Mutating a nanobody against a bacterial NUDIX domain protein

A proline in a surface loop, set between an aspartate and a threonine, was the landmark of this site on a bacterial NUDIX domain-containing protein. The starting nanobody gathered CDR1 and CDR2 side chains around it, while CDR3 reached toward the neighbouring strands and a pair of helix glutamates.

Target sequence: MMVERRPVQRHDRMVCFDDGGDRFQMRAAGIALRDGRVLVQNIKGDPTTFLPGGRIDQNESSTTTVMREIDEEFGRVVEVGPLVFVVESFFPEKAQLFHEIGFYYGITVPDDFPYHESDICHRFLEGPVEMEYRWVPATPSALADWSFYPLPLRSRLAVLPASTVHILDAR

Starting nanobody: QVQLQESGGGLVQAGGSLRLSCAASGNTFIVNSYGWYRQAPGKEREFVAGINEAKSLYADSVKGRFTISRDNAKNTVYLQMNSLKPEDTAVYYCAAFAFPEKAQYWGQGTQVTVSS

Predicted complex (target, then binder):
């Protein structure tokens, strides 16, 4: 079936576009676990936290995205394990629809990777924007306290599944 | 491309109240959270309050006195400031944060002056 399309606003090399004000994007992120804690990131001043990662570039595998983002932000090479979650996110209650497909990989960090039990372990300046990173307890209550997203993962990070789990996150 | 405009600043006596507003325009659907910051003369800009879909956060110095809120229909964020003290005197800035774009946007600021 042929669908007539208006010009679509593309966002550089990333798989991210706006169509009639609606957004679609693909994201890949890493789940690093150590001593019952998970590595999260936030923009300095932003109460919301996320797993480290970024939007996927065109012609780039989601595994490569995770490696690239960690290398850019930490200057470190990590081992990317199996795909743990695929999260489909839909936000139809907003004035404009937002549709994201997220790929979440378990990752292994080297022994000397930044770590702190109670405070920021690493900072990265991406242009004018400072990113903060910390290890927070991988429990539902702690992740709620840190305003962690995506919501369905708050209860799923302490023990990762043996095979890939697909999650539909329709808020 | 998010634009922010603060309003509601002014001169007030200690113990008084002000309500600041921040009107957001442009691609506001990309914003996951908003914040209020302030900068007194000769000091660094400091966090005051932040809000996302789930919760609000406050600096210790303003807890119990300030309340952040938002009206999504109007794309407006508010800061209700009660029990004002001279040390609250500063230029107050609104900020918007967009993740995973890893972007932040700032308003021009509004002056709040608290006389003793």
């Amino acid at each position: 079936m042929m669908v007539e399309r208006r010009p679509v606003q593309r966002h550089d090399r990333m798989v991210c576009f706006d169509d009639g004000g609606d957004r679609f994007q693909m994201r890949a992120a890493g789940i690093a676990l150590r001593d019952g804690r998970v590595l999260v990131q936030n923009i300095k001043g932003d109460p919301t936290t996320f797993l480290p990662g970024g939007r996927i570039d065109q012609n780039e595998s989601s595994t490569t995205t995770v490696m690239r983002e960690i290398d850019e932000e930490f200057g470190r090479v990590v081992e990317v394990g199996p795909l743990v979650f695929v999260v489909e996110s839909f936000f139809p209650e907003k004035a404009q629809l937002f549709h994201e497909i997220g790929f979440y990989y378990g990752i292994t960090v080297p022994d000397d990777f930044p770590y702190h039990e109670s405070d920021i372990c690493h900072r990265f300046l991406e242009g004018p924007v400072e990113m903060e990173y910390r290890w927070v307890p991988a429990t539902p209550s702690a992740l709620a306290d840190w305003s962690f997203y995506p919501l369905p993962l708050r209860s799923r990070l302490a023990v990762l599944p043996a095979s890939t789990v697909h999650i539909l996150d329709a808020r | 491309q998010v634009q922010l405009q603060e309003s509601g600043g002014g001169l007030v006596q200690a113990g008084g109240s002000l309500r600041l507003s921040c009107a957001a325009s442009g691609n506001t659907f990309i914003v996951n959270s908003y914040g209020w910051y302030r900068q007194a003369p000769g000091k660094e800009r400091e966090f005051v309050a932040g809000i996302n879909e789930a919760k609000s956060l406050y600096a210790d110095s303003v807890k119990g006195r300030f309340t952040i809120s938002r009206d999504n229909a109007k794309n407006t964020v508010y800061l209700q400031m009660n029990s004002l003290k001279p040390e609250d005197t500063a230029v107050y800035y609104c900020a918007a944060f967009a993740f995973p774009e890893k972007a932040q946007y700032w308003g021009q600021g509004t002056q709040v002056t608290v006389s003793s």

All structures and binding effects described here were computed, and none was measured. Residues are numbered sequentially along each chain, not by an antibody scheme. Each mutant was compared with the best design up to that point, called the template.

The first mutant had glycine in place of Lys55, a CDR2 residue that hydrogen-bonded to the backbone of target Asp145. Predicted binding was reduced, and the mutant could not be placed reliably on the target. Losing the hydrogen bond and making the loop more flexible could both have contributed.

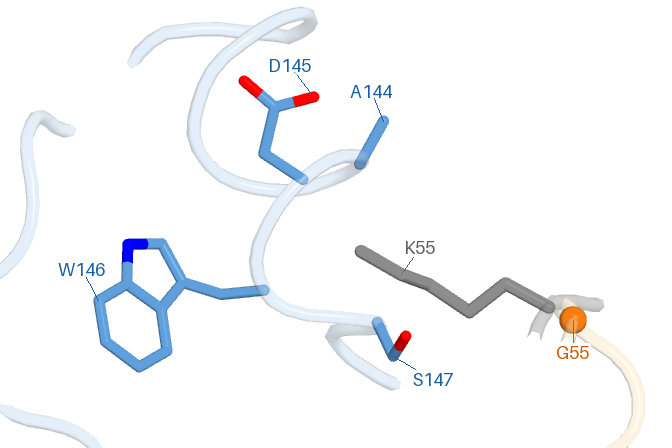
Glycine in place of Lys55 near target Asp145 and Ser147, with the old side chain in gray, the new residue in orange and target residues in blue. In every panel, a dashed line is a polar contact in that particular model; only those that persist from model to model count as bonds in the text.

Asparagine was tried in place of Lys102 in CDR3. The lysine formed salt bridges with target Glu69 and Glu73, hydrogen-bonded to the backbone of Gly53 and lay against Met131. Predicted binding was greatly reduced, with no dependable bound structure. Asparagine is short and neutral, so it probably could neither reach the glutamates nor offset their charge.

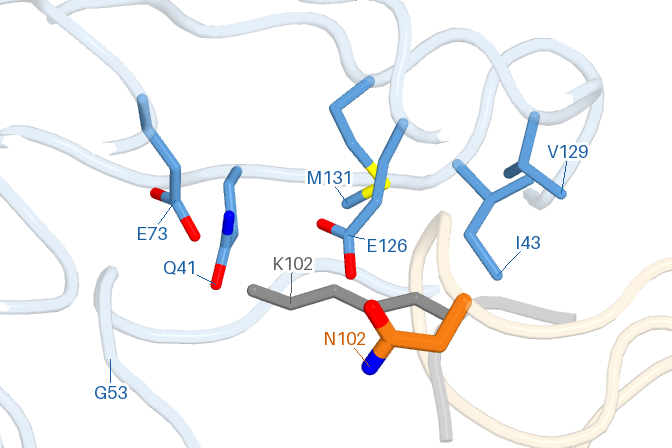
Asparagine in place of Lys102, overlaid on the template's pose, with target Gly53, Glu73, Glu126 and Met131.

Next came isoleucine in place of Leu57, a CDR2 residue resting on the landmark proline, target Pro47. The mutation reduced predicted binding. Isoleucine still packed against the proline, so the contacts did not explain the loss, though branching closer to the backbone may have given a poorer fit to the ring.

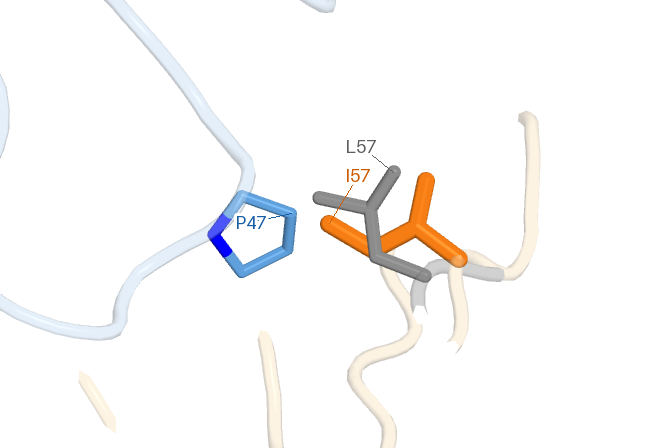
Isoleucine in place of Leu57 beside target Pro47.

In CDR1, lysine went in place of Ser33, which hydrogen-bonded to target Asp46 and touched Pro47. Predicted binding was sharply reduced, and the position of the nanobody became uncertain. A positive charge beside an aspartate looks attractive, but there was probably too little room against this loop for so long a side chain.

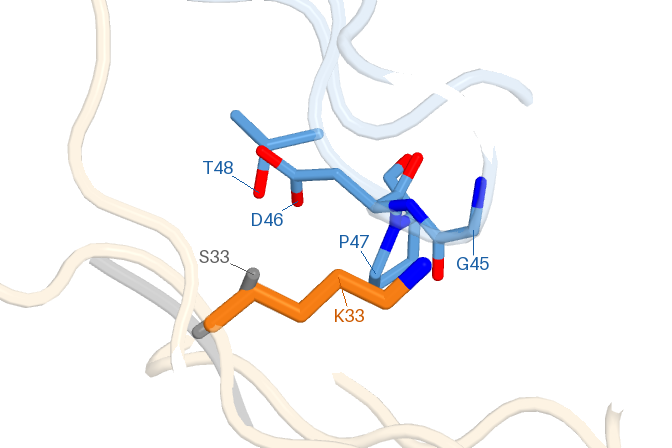
Lysine in place of Ser33, overlaid on the template's pose, with target Asp46, Pro47 and Thr48.

Another mutant carried phenylalanine in place of Gln104, a CDR3 residue lying against target Val129. Its predicted binding was reduced. No trustworthy pose emerged to show why, but a rigid ring may have suited the spot less well than a flexible, polar glutamine, despite the hydrophobic neighbour.

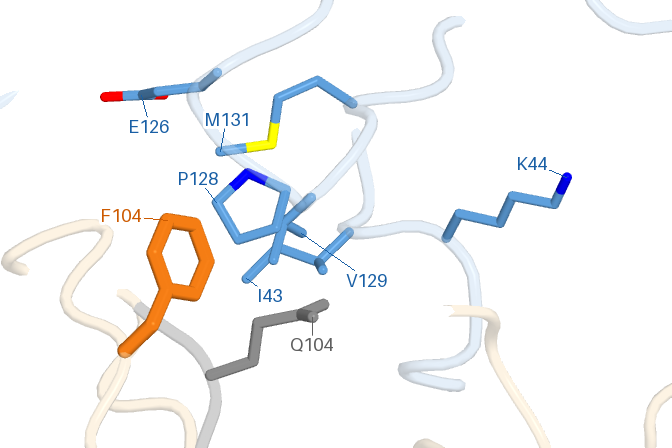
Phenylalanine in place of Gln104 near target Ile43, Lys44 and Val129.

Glycine was then put in place of Pro100, which sat in CDR3 against target Gln25, Arg27 and Arg55. Predicted binding was improved, and this mutant became the template. The glycine only grazed Gln25 and Arg55. Elsewhere, binder Phe29 traded its contact with target Gln96 for one with Gly21, and binder Gln104 left target Val129. Since local packing had decreased, the likely benefit lay in the backbone: proline restricts its angles, and removing the ring may have let CDR3 settle more comfortably.

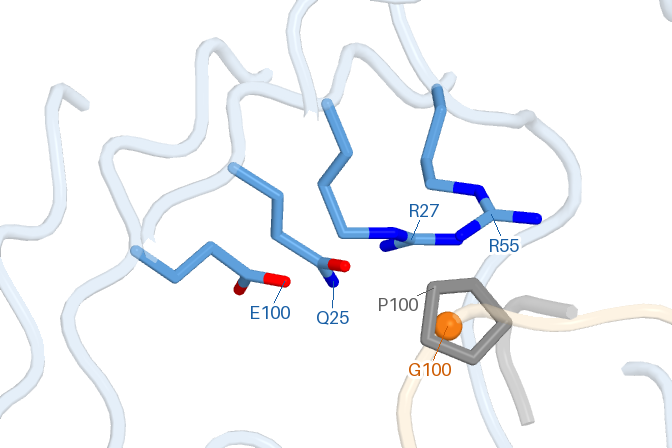
Glycine in place of Pro100 with target Gln25, Arg27 and Arg55.

On that template, leucine went in place of Phe99, the adjacent CDR3 residue, now nestled among target Phe50, Phe91, Phe98 and Tyr149. The result was a large reduction in predicted binding and no convincing docked arrangement. Leucine is also hydrophobic, which suggested that this aromatic patch needed the size and flat face of a ring.

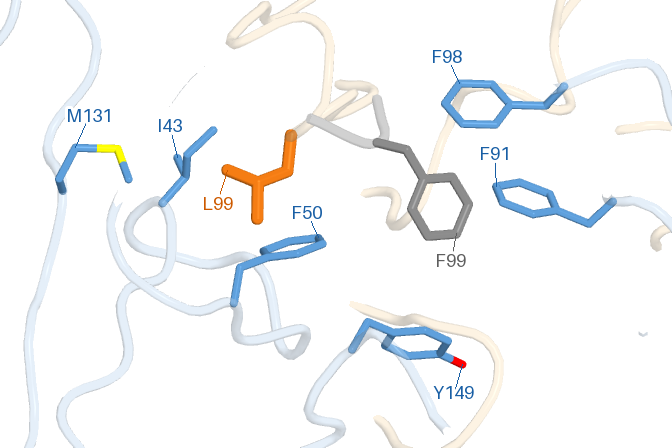
Leucine in place of Phe99, overlaid on the template's pose, with target Phe50, Phe91, Phe98 and Tyr149.

Leucine was also tried in place of Asn32, a CDR1 residue in only light contact with target Asp46, Thr48 and Phe50. Predicted binding was greatly reduced, and the complex could not be modelled with confidence. Such faint contacts hardly accounted for the size of the loss. Possibly leucine put a greasy group beside the aspartate and threonine, where an amide could offer hydrogen bonds.

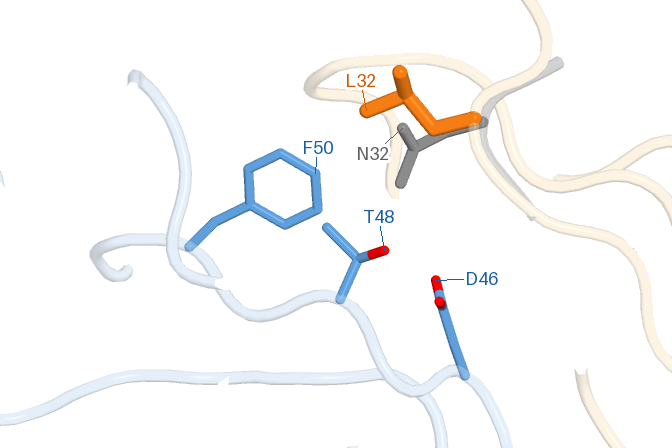
Leucine in place of Asn32 near target Asp46, Thr48 and Phe50.

The next mutant had histidine in place of Ser33, which in this template hydrogen-bonded to target Asp46 and Thr48. Here too predicted binding was much reduced, without a reliable pose. Histidine can make hydrogen bonds of its own, so its bulk was the likelier problem, as with lysine.

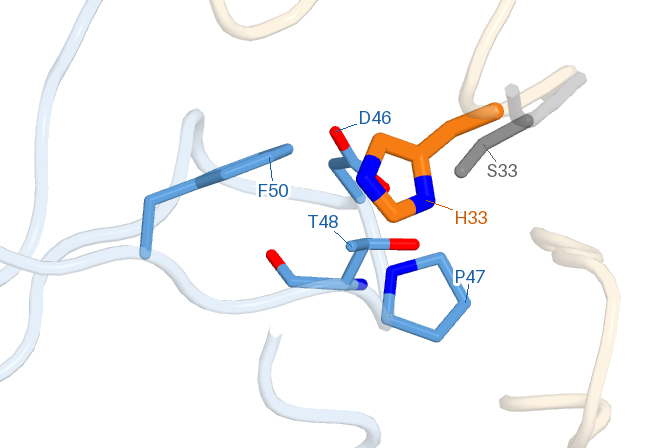
Histidine in place of Ser33, overlaid on the template's pose, with target Asp46, Pro47 and Thr48.

Valine in place of Ile51 shortened a CDR2 side chain that only brushed target Pro47. This improved predicted binding, and the valine joined Gly100 in the template. It brushed the proline just as lightly, while binder Ile30 lost its packing against target Arg23. Nothing in these contacts explained the gain.

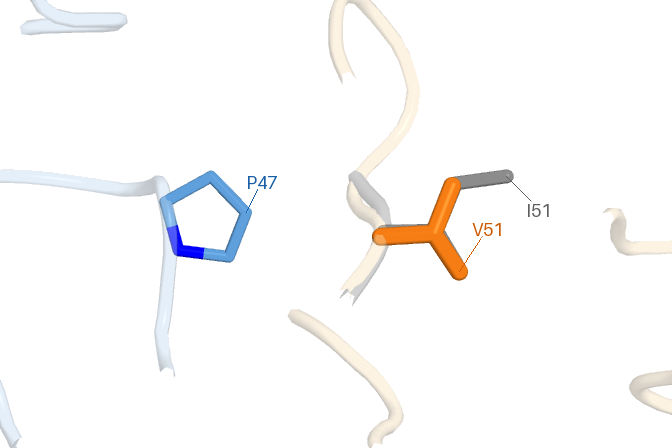
Valine in place of Ile51 near target Pro47.

Glutamate in place of Lys55 reversed the charge of a residue that now lay against target Pro47 as well as bonding to the Asp145 backbone. Predicted binding was reduced. The glutamate formed a salt bridge with target Arg154, and other contacts shifted. In the binder's framework, Tyr37 moved its hydrogen bond from the backbone of target Lys44 to that of Gly45, and Phe47 moved from target Gly45 to Pro47. Binder Asn52 gained a hydrogen bond to target Tyr149, while binder Ser33 lost its bond to Thr48. The new ion pair apparently did not make up for the lysine's contacts and the original seating on the loop.

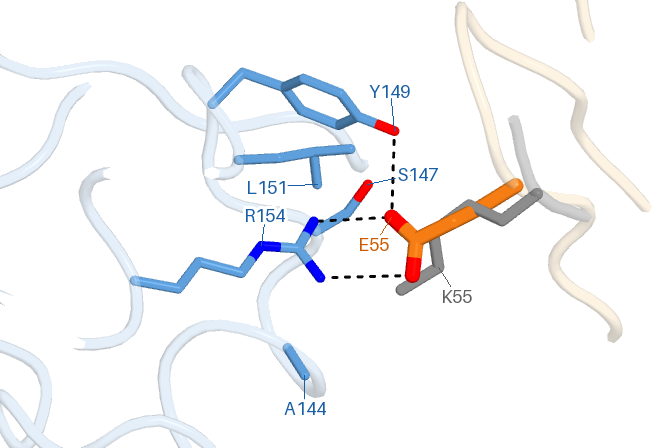
Glutamate in place of Lys55, with the template overlaid on the mutant's pose, near target Ser147, Tyr149 and Arg154.

Leucine then went in place of Gly100, whose backbone hydrogen-bonded to target Arg55 in the current template. Predicted binding was improved, so Leu100 was carried forward with Val51. The new side chain packed against target Arg27 and Phe98. Leucine plausibly supplied hydrophobic surface that glycine lacked, without bringing back the backbone constraint of proline.

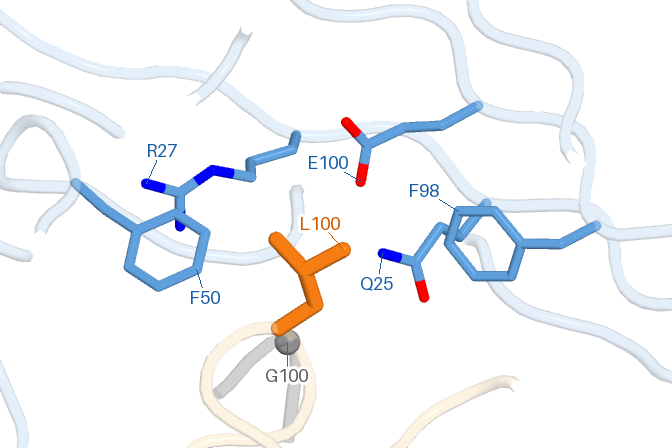
Leucine in place of Gly100 with target Gln25, Arg27 and Phe98.

Arginine was tested in place of Phe29, a CDR1 residue lying on target Gln96 and Phe98. Predicted binding was essentially unchanged, and the template kept its phenylalanine. The arginine made a salt bridge with target Asp18, hydrogen-bonded to Gln96 and the Gly21 backbone, and packed against Arg23 and Gln96. These gains may have been cancelled by the nearby positive charge of Arg23 and the loss of aromatic packing.

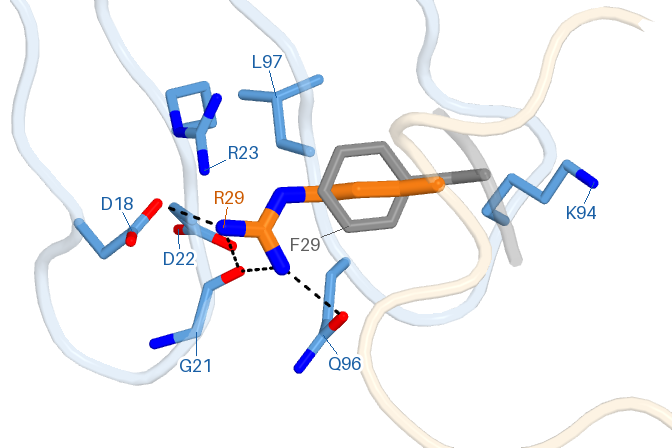
Arginine in place of Phe29 with target Asp18, Gly21, Arg23 and Gln96.

Isoleucine in place of Val51 restored the original residue at a position still in slight contact with target Pro47. That left predicted binding about the same, and valine stayed. The isoleucine made the same marginal contact. Because the reversal carried no clear cost, valine's earlier advantage looked either uncertain or dependent on the rest of the sequence.

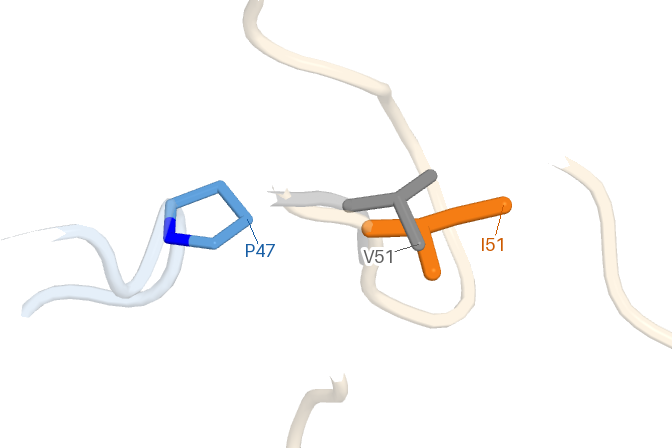
Isoleucine in place of Val51 near target Pro47.

Glycine was put in place of Ser33, which still hydrogen-bonded to target Asp46 and Thr48. Predicted binding was improved, and Gly33 entered the template alongside Val51 and Leu100. The glycine had no consistent contact with the target, so the gain was presumably indirect. Taken with the lysine and histidine mutants, this suggested that room for the target's loop mattered more here than the serine's hydrogen bonds.

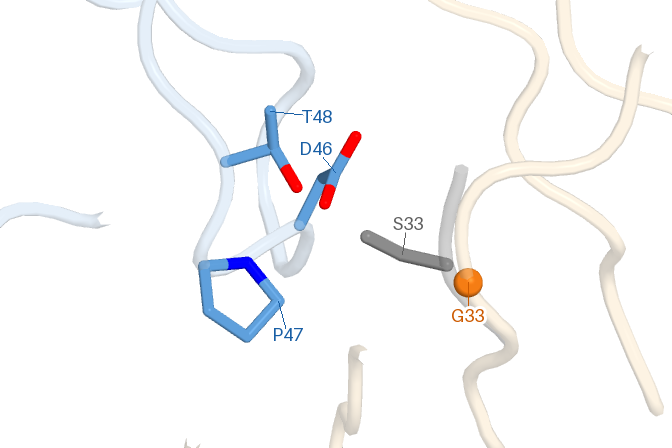
Glycine in place of Ser33 beside target Asp46, Pro47 and Thr48.

Tyrosine went in place of Gln104, which by now rested on target Ile43. This mutant showed reduced predicted binding. The tyrosine kept that contact, added target Val129 and hydrogen-bonded to the backbone of Lys44. Binder Leu100 also gained a backbone hydrogen bond to target Arg55, but binder Ile30 came away from target Phe98. The richer local contacts did not explain the outcome. As phenylalanine had also fared worse, fitting a ring here may have strained the rest of the interface.

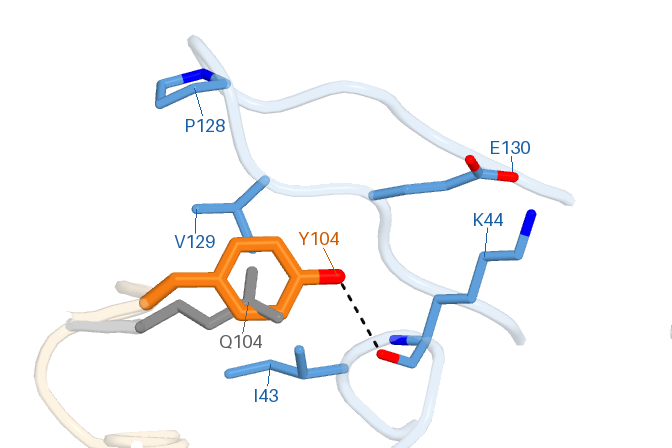
Tyrosine in place of Gln104 with target Ile43, Lys44 and Val129.

Arginine in place of Glu101 reversed a charge in CDR3. The glutamate formed a salt bridge with target Arg23 and lay against Arg55, to which its backbone also hydrogen-bonded. Predicted binding was greatly reduced, and no credible bound pose was found. The likely cause was an added positive charge facing the target's arginines, turning attraction into repulsion.

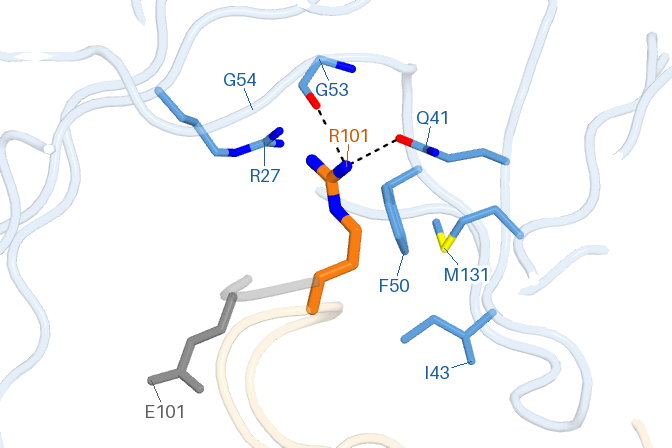
Arginine in place of Glu101 with target Arg27, Gln41, Phe50 and Gly53.

Alanine was tried in place of Leu57, which remained against target Pro47. A large reduction in predicted binding followed. Alanine made no lasting contact with the target, binder Ile30 lost target Phe98, and binder Glu101 went from packing against target Arg55 to forming a salt bridge with it. Together with the milder loss for isoleucine, this implied that covering the proline depended on reach first and shape second.

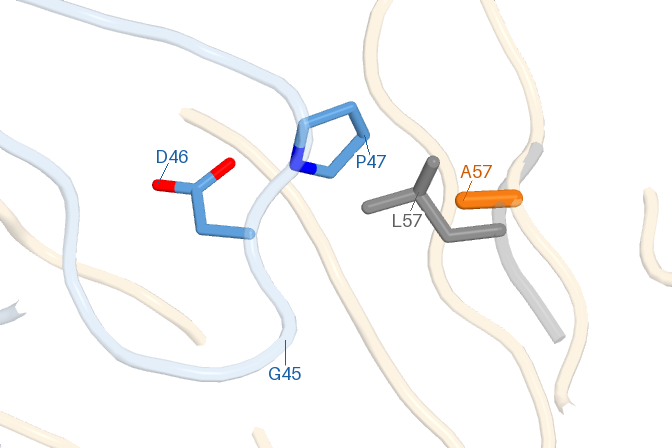
Alanine in place of Leu57 near target Gly45, Asp46 and Pro47.

The best design overall had glycine in place of Ser33, valine in place of Ile51 and leucine in place of Pro100. Its predicted binding was greatly improved over the starting nanobody, and its interface was modelled with confidence.

Final nanobody: QVQLQESGGGLVQAGGSLRLSCAASGNTFIVNGYGWYRQAPGKEREFVAGVNEAKSLYADSVKGRFTISRDNAKNTVYLQMNSLKPEDTAVYYCAAFAFLEKAQYWGQGTQVTVSS

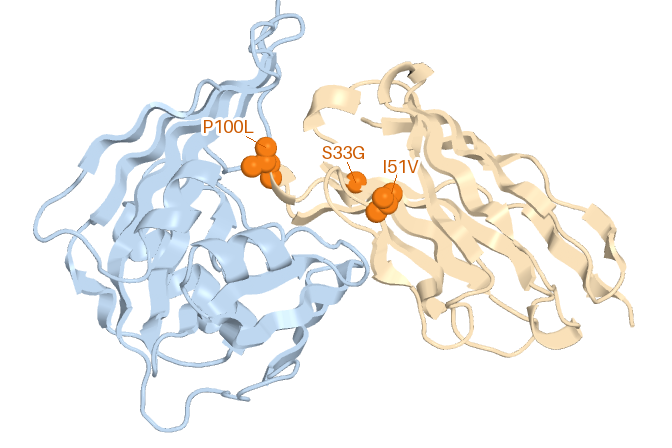
The whole final complex, with the target in pale blue, the binder in pale orange and the side chains that differ from the start as orange spheres.

The predictions favored a CDR3 that matched both the charged and the aromatic parts of this target. Binder position 102 called for a long, positive side chain, with lysine reaching target Glu69, Glu73 and Glu126 in the final model. Position 101 suited an acid facing target Arg23 and Arg55, and position 99 an aromatic ring against target Phe50 and Tyr149. At position 100, leucine did best of the residues tried, ending up against target Phe98 with a backbone hydrogen bond to Gln25.

Around the target's Pro47 loop, the predictions favored leucine at binder position 57, lysine at 55, glycine at 33, and at 32 an asparagine, which finally hydrogen-bonded to target Asp46 and Thr48. Binder Tyr37, Phe47, Asn52 and Phe97 also held this loop, but were never mutated. There was more latitude at position 29, which accepted arginine, and at 51, where the preference for valine was doubtful. The changes to avoid, as far as predicted binding went, were bulk at 33, leucine at 32 or 99, a shorter or differently branched residue at 57, an aromatic ring at 104, and loss of the original charge at 55, 101 or 102.